Engineer: The target is a DUF192 domain-containing protein from a Candidatus Pacearchaeota archaeon, and the design is a 74-residue minibinder.

Target sequence: MVIFKFRHKSAEFSLNVFECKTILQKASGLMFRRKSGSLLFHFKKYTREPIHSFFCVPFLAIWFCDEKIVDFRYVKPWQLSVRSRKKFNKLLEIPNTDEKFAFFLDKFRKI

Starting design: SIEDFAERMREAAKEGAKANPKFGRKLLLAFRYFASSIKRYYERNKDEVDEEEEEEVEYIFSVLKELIQELARQ

The predicted pose of the binder on its target:
């Protein structure tokens, strides 16, 4: 677990994350994790790789291109292919089992 | 662990096999998509994958293949 810090609309945020490094960690994400904290994914190249939520609790996805947030979305379970509107090289997944989920959900609502 | 992850997949497949056909097809789709996702991540990162991680990927692929075949027979 490490502390991940980022900015949005001139405010700074932080939370504890697990960095997913292996292929299986990246592909599986929150699958079958009943009581998970937040996950942080790094990609070497800018990508539009879709994510899925099979066997996942609901989570907030936040996509970054370098330091800039380029999209975010509340993801329900059992979604086939969820994509960022723009290319990204980092992805933060905040599951509803993270203590800070409600706080970040409130900050990152589109409506 | 990888063995625990595989067991969770097997448990899900068993529940899907006993549930209604709609849920079984949903599981089939999910496992096929997951296999595709692993393949994509592997192809993008294969130069950096060590022998142990490659074995883990192959193992999960073999489990997925078995579960997909079982669900497709339903």
């Amino acid at each position: 677990m490490v502390i991940f810090k980022f900015r949005h609309k001139s405010a700074e945020f932080s939370l504890n994350v697990f960095e997913c490094k292996t292929i299986l960690q990246k592909a599986s994400g929150l699958m079958f994790r009943r009581k998970s904290g937040s996950l942080l994914f790094h990609f070497k190249k800018y990508t539009r790789e879709p994510i899925h939520s099979f066997f996942c609790v609901p989570f907030l996805a936040i996509w970054f291109c370098d330091e800039k947030i380029v999209d975010f979305r509340y993801v329900k379970p059992w979604q086939l292919s969820v994509r960022s509107r723009k290319k990204f090289n980092k992805l933060l997944e905040i599951p509803n089992t993270d203590e800070k989920f409600a706080f970040f959900l409130d900050k990152f609502r589109k409506i | 662990s990888i063995e625990d992850f595989a067991e969770r997949m097997r448990e899900a497949a068993k529940e899907g096999a006993k549930a209604n056909p709609k849920f079984g097809r949903k599981l089939l789709l999910a496992f096929r998509y997951f296999a595709s996702s692993i393949k994509r991540y592997y192809e993008r990162n294969k130069d950096e994958v060590d022998e142990e991680e490659e074995e883990e990927v192959e193992y999960i692929f073999s489990v997925l293949k078995e579960l997909i075949q079982e669900l497709a027979r339903q």

How does it sit?

Analyst: Its second helix runs along target F54, F55, W78 and L80 and past the short target helix spanning I23 to S28. Its first helix covers target M31 and F32, and its third meets target I23 and L24. All structures and binding effects here come from computation, with no experiment behind them.

Engineer: What does F23L/I60L do in the first trial?

Analyst: It is predicted to weaken binding. Binder F23 rests on target W78 and binder I60 on target L24, but neither leucine keeps a steady contact. Either loss could be responsible, and the starting design remains the baseline.

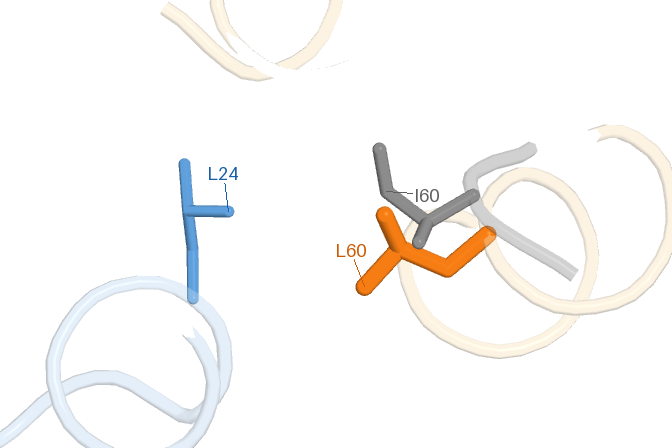
I60L beside target L24, with the old side chain gray, the new one orange and target residues blue. Dashes in these pictures mark polar contacts in a single prediction; the text goes by what most predictions agree on, which may be fewer bonds.

Engineer: And Y41V, in the second helix?

Analyst: That is predicted to strengthen binding, and it becomes the baseline. The tyrosine lies against target K26, A27 and F43. Valine keeps K26 and A27 and adds I23, while binder R44 takes over target F43. A compact hydrophobic side chain may fit against this target helix more easily than a large ring.

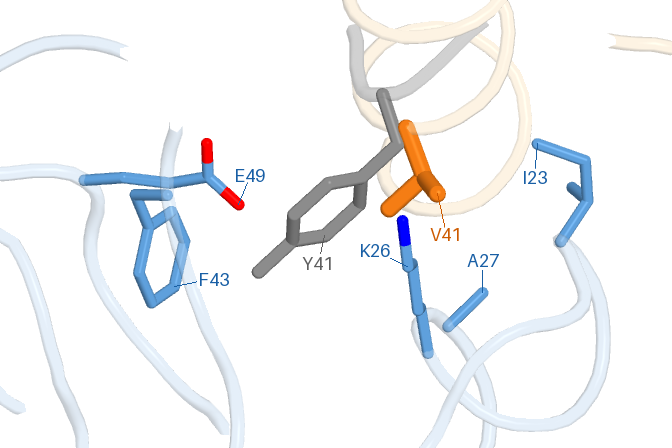
Y41V with target I23, K26, A27, F43 and E49.

Engineer: What about R8A/Y33R on top of that?

Analyst: The pair is more likely to bind, by the model, so both substitutions are carried forward. Alanine at 8 still touches target F32 and removes a positive charge near target R34. Arginine at 33 keeps the tyrosine's packing on target H52, F54 and L80 and adds hydrogen bonds to the backbone of target P50 and L80. Less repulsion and new bonds are both plausible causes, but this trial cannot separate them.

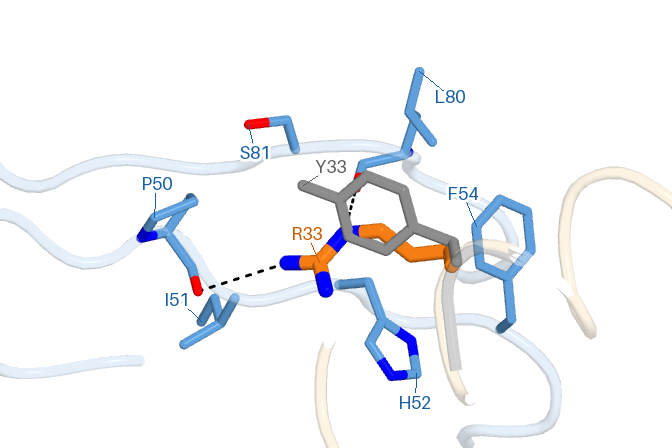
Y33R with target P50, I51, H52, F54, L80 and S81.

Engineer: How does I38R/E53T fare?

Analyst: It is predicted to be strongly deleterious and is dropped. In the baseline, binder I38 sits against target A27, while binder E53 touches target T22 and I23 and hydrogen-bonds to the I23 backbone. The variant cannot be placed reliably on the target. Arginine may crowd a nonpolar spot, or threonine may be too short to make the bond.

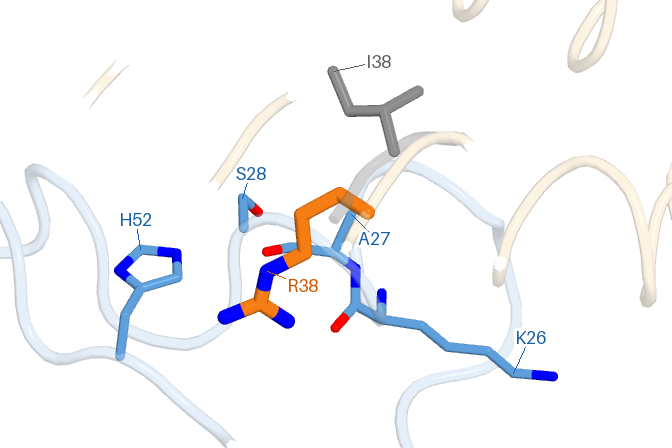
I38R, laid onto the earlier design's pose, with target K26, A27, S28 and H52.

Engineer: And I38V alone?

Analyst: Predicted binding is about unchanged, so the baseline stays. Valine touches target A27 just as isoleucine does, which suggests the extra carbon is dispensable.

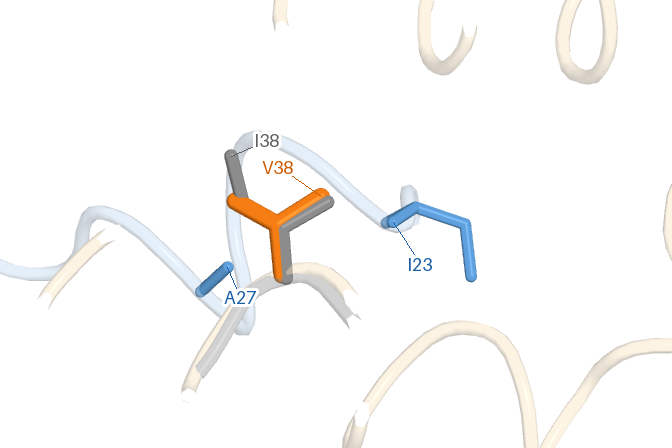
I38V with target I23 and A27.

Engineer: What comes of S37D?

Analyst: It is predicted to be neutral and is not kept. Serine only grazes target A27 and H52, whereas aspartate hydrogen-bonds to H52, and binder R40 gains a salt bridge to target E49. Binder R33 and R44 lose their packing on target L80 and F43, respectively, which may offset the gains.

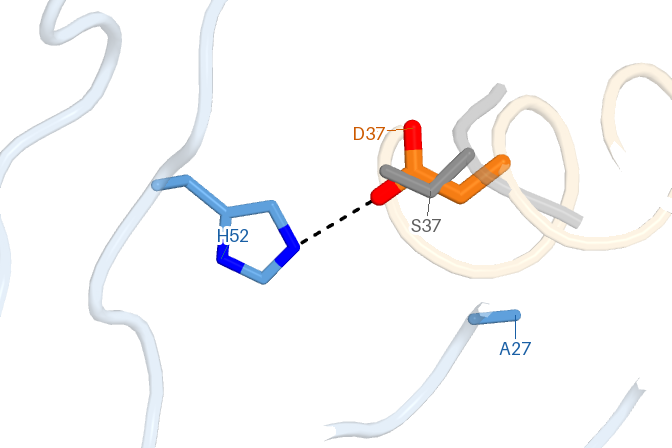
S37D with target A27 and H52.

Engineer: What about reversing a charge with R44E?

Analyst: The model sees no real change, and arginine stays. It packs against target F43 and pairs with target E49. Glutamate gives up both for a backbone hydrogen bond with target K44, but binder R40 now pairs with E49, perhaps compensating.

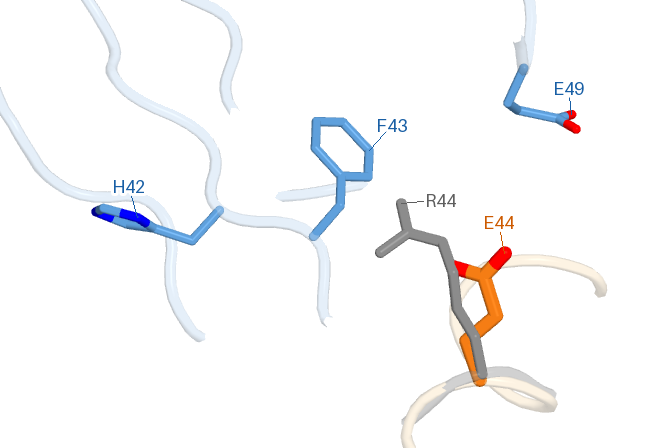
R44E with target H42, F43 and E49.

Engineer: And L27I?

Analyst: Also predicted to be neutral, leaving the baseline as it is. Isoleucine keeps leucine's contact with target F55 and reaches target W78, but binder F23 loses W78. Coverage of that ring seems simply to change hands.

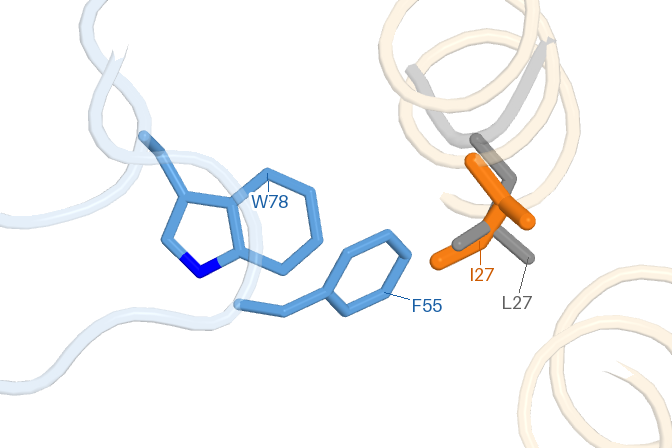
L27I with target F55 and W78.

Engineer: What does L27K/I60A do?

Analyst: It is about as likely to bind as the baseline, by the model, and is not adopted. Lysine still lies against target F55, presumably through its hydrocarbon stem, and alanine still touches target L24. Leucine at 60 lost that contact in the first trial, so size alone does not explain what works there.

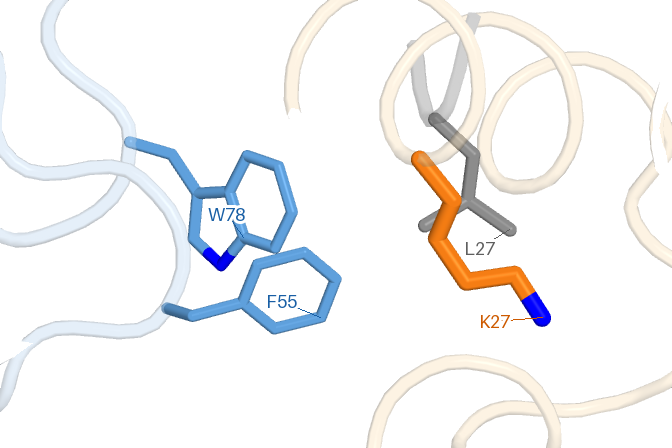
L27K with target F55 and W78.

Engineer: How about L29T/S37D?

Analyst: Predicted binding holds level, so the baseline stands. Binder L29 packs against target F54 and L80, which threonine merely brushes, and aspartate again bonds to target H52. Since S37D alone is neutral in the model, close packing at 29 appears optional.

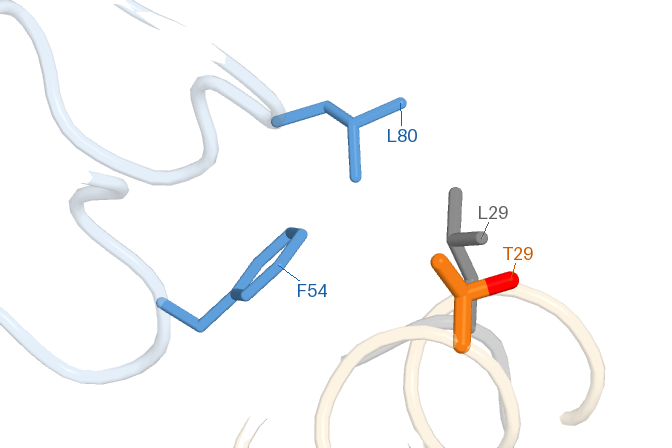
L29T with target F54 and L80.

Engineer: And F34L?

Analyst: That substitution is predicted to weaken binding sharply and is discarded. The phenylalanine spans target A27, S28 and M31, while leucine reaches only M31. Binder L29 also comes away from target F54 and L80. The broad ring probably fills space beside small target residues and helps seat the whole helix.

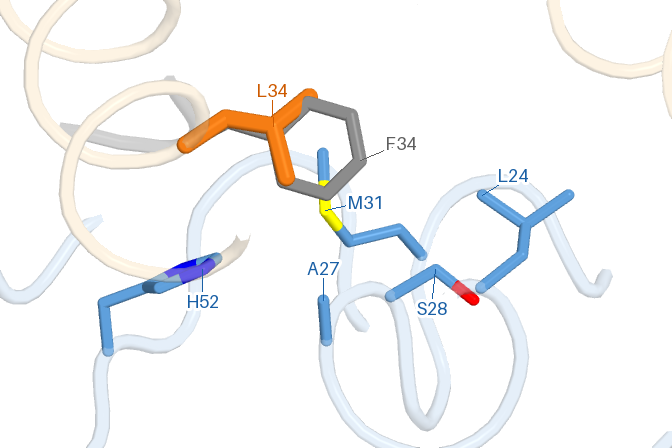
F34L with target L24, A27, S28, M31 and H52.

Engineer: What happens with L27V/D47G?

Analyst: The pair is predicted to be neutral and is left out. Valine trades leucine's packing on target F55 for glancing contact with F55 and W78. Neither aspartate nor glycine at 47 steadily touches the target. Position 27 evidently accepts varied shapes.

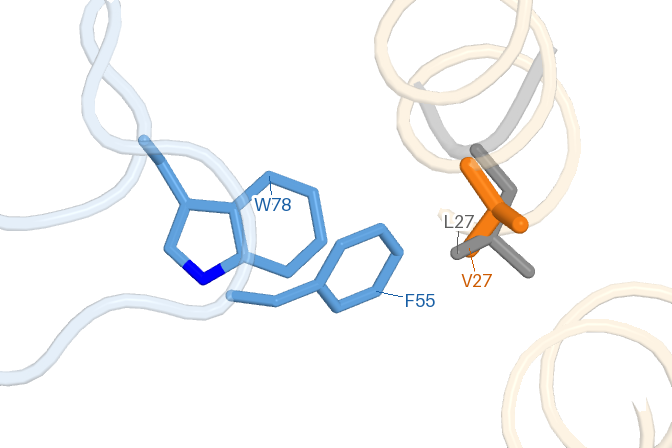
L27V with target F55 and W78.

Engineer: And M9K, in the first helix?

Analyst: It is far less likely to bind, by the model, so methionine stays. Binder M9 lies against target F32, and with lysine there is no dependable bound structure. The likely cause is a charge forced into a hydrophobic contact, where it would be poorly solvated.

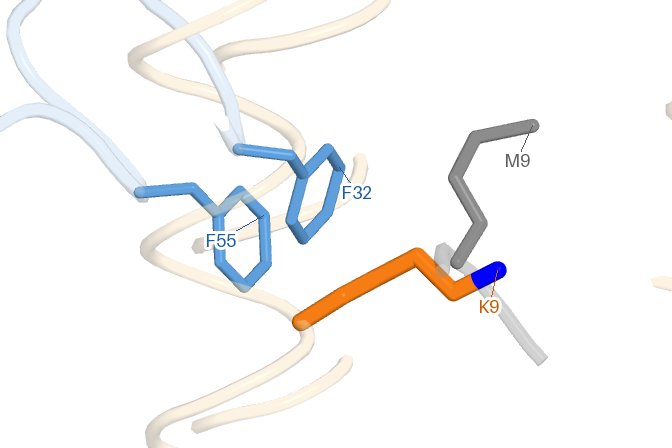
M9K, laid onto the earlier design's pose, with target F32 and F55.

Engineer: What does R33V do?

Analyst: It has little predicted effect, and arginine is retained. Valine keeps the packing on target H52 and F54 but loses L80 and the backbone hydrogen bonds, while binder R40 pairs with target E49. Those hydrogen bonds therefore look dispensable, a reason not to credit them for the gain from R8A/Y33R.

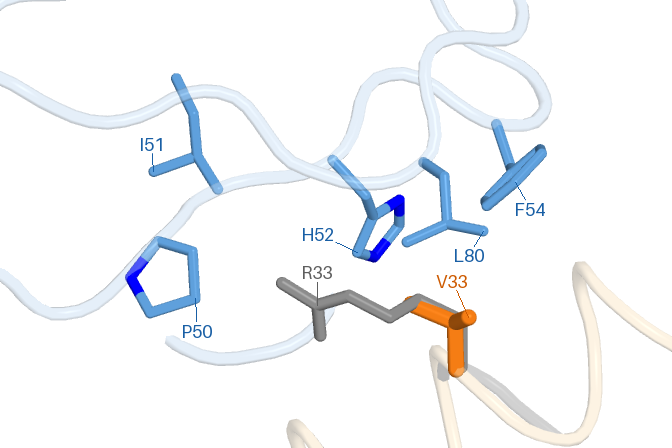
R33V with target P50, I51, H52, F54 and L80.

Engineer: How does I2V/F5L compare?

Analyst: It is predicted to be neutral, so the baseline holds. Position 2 only skims target L24 either way. Binder F5 covers target L24, S28, M31 and F32, and leucine keeps just F32. Binder I38 and V57 pick up target L24, possibly making up the loss.

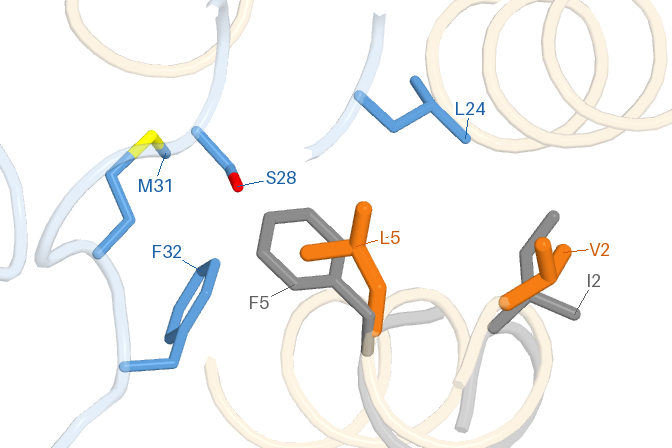
F5L and I2V with target L24, S28, M31 and F32.

Engineer: And L29M/R40Q?

Analyst: The model finds binding much the same, and neither substitution is kept. Methionine covers target F54 and L80 as leucine does. Glutamine retains arginine's contact with target E49 but not P50. Binder R40 has no salt bridge in the baseline, which may be why its charge is expendable.

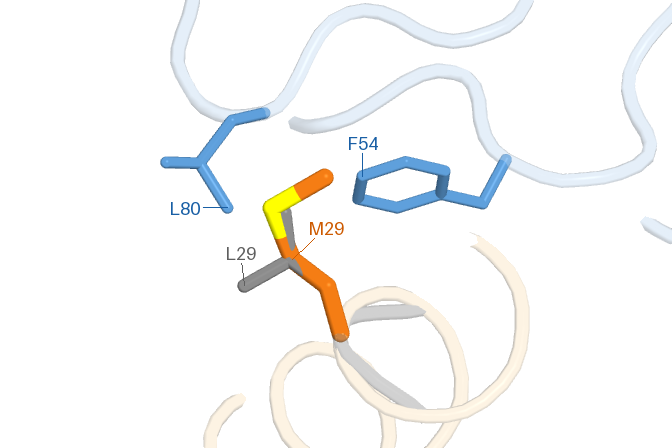
L29M with target F54 and L80.

Engineer: Which design is best overall?

Analyst: The one carrying R8A/Y33R/Y41V. It is far more likely to bind than the start, by the model, and its interface is predicted with confidence.

Final design: SIEDFAEAMREAAKEGAKANPKFGRKLLLAFRRFASSIKRVYERNKDEVDEEEEEEVEYIFSVLKELIQELARQ

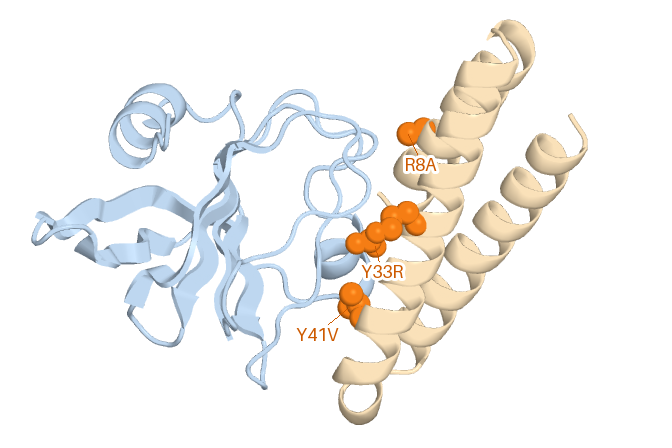
The final complex, with the target pale blue, the binder pale orange and side chains that differ from the start as orange spheres.

Engineer: So what does this target want from a binder?

Analyst: The predictions favor hydrophobic coverage of its short helix and the following loop. The clearest needs are an aromatic ring at binder 34, across target A27, S28 and M31, and a nonpolar side chain such as methionine at binder 9, against target F32. Compact valine beats tyrosine at binder 41, and isoleucine or valine suits 38. Alanine at 8 with arginine at 33 is favored as a pair, though valine also serves at 33.

Binder positions 27, 29, 37, 40 and 44 tolerate the changes tried, and an added hydrogen bond need not improve predicted binding. The predictions argue against lysine at 9, leucine at 34, and the combinations I38R/E53T and F23L/I60L. Because those pairs are unresolved, the cautious choice is to keep binder F23 on target W78, I60 on target L24, a nonpolar residue at 38, and E53 bonded to the backbone of target I23.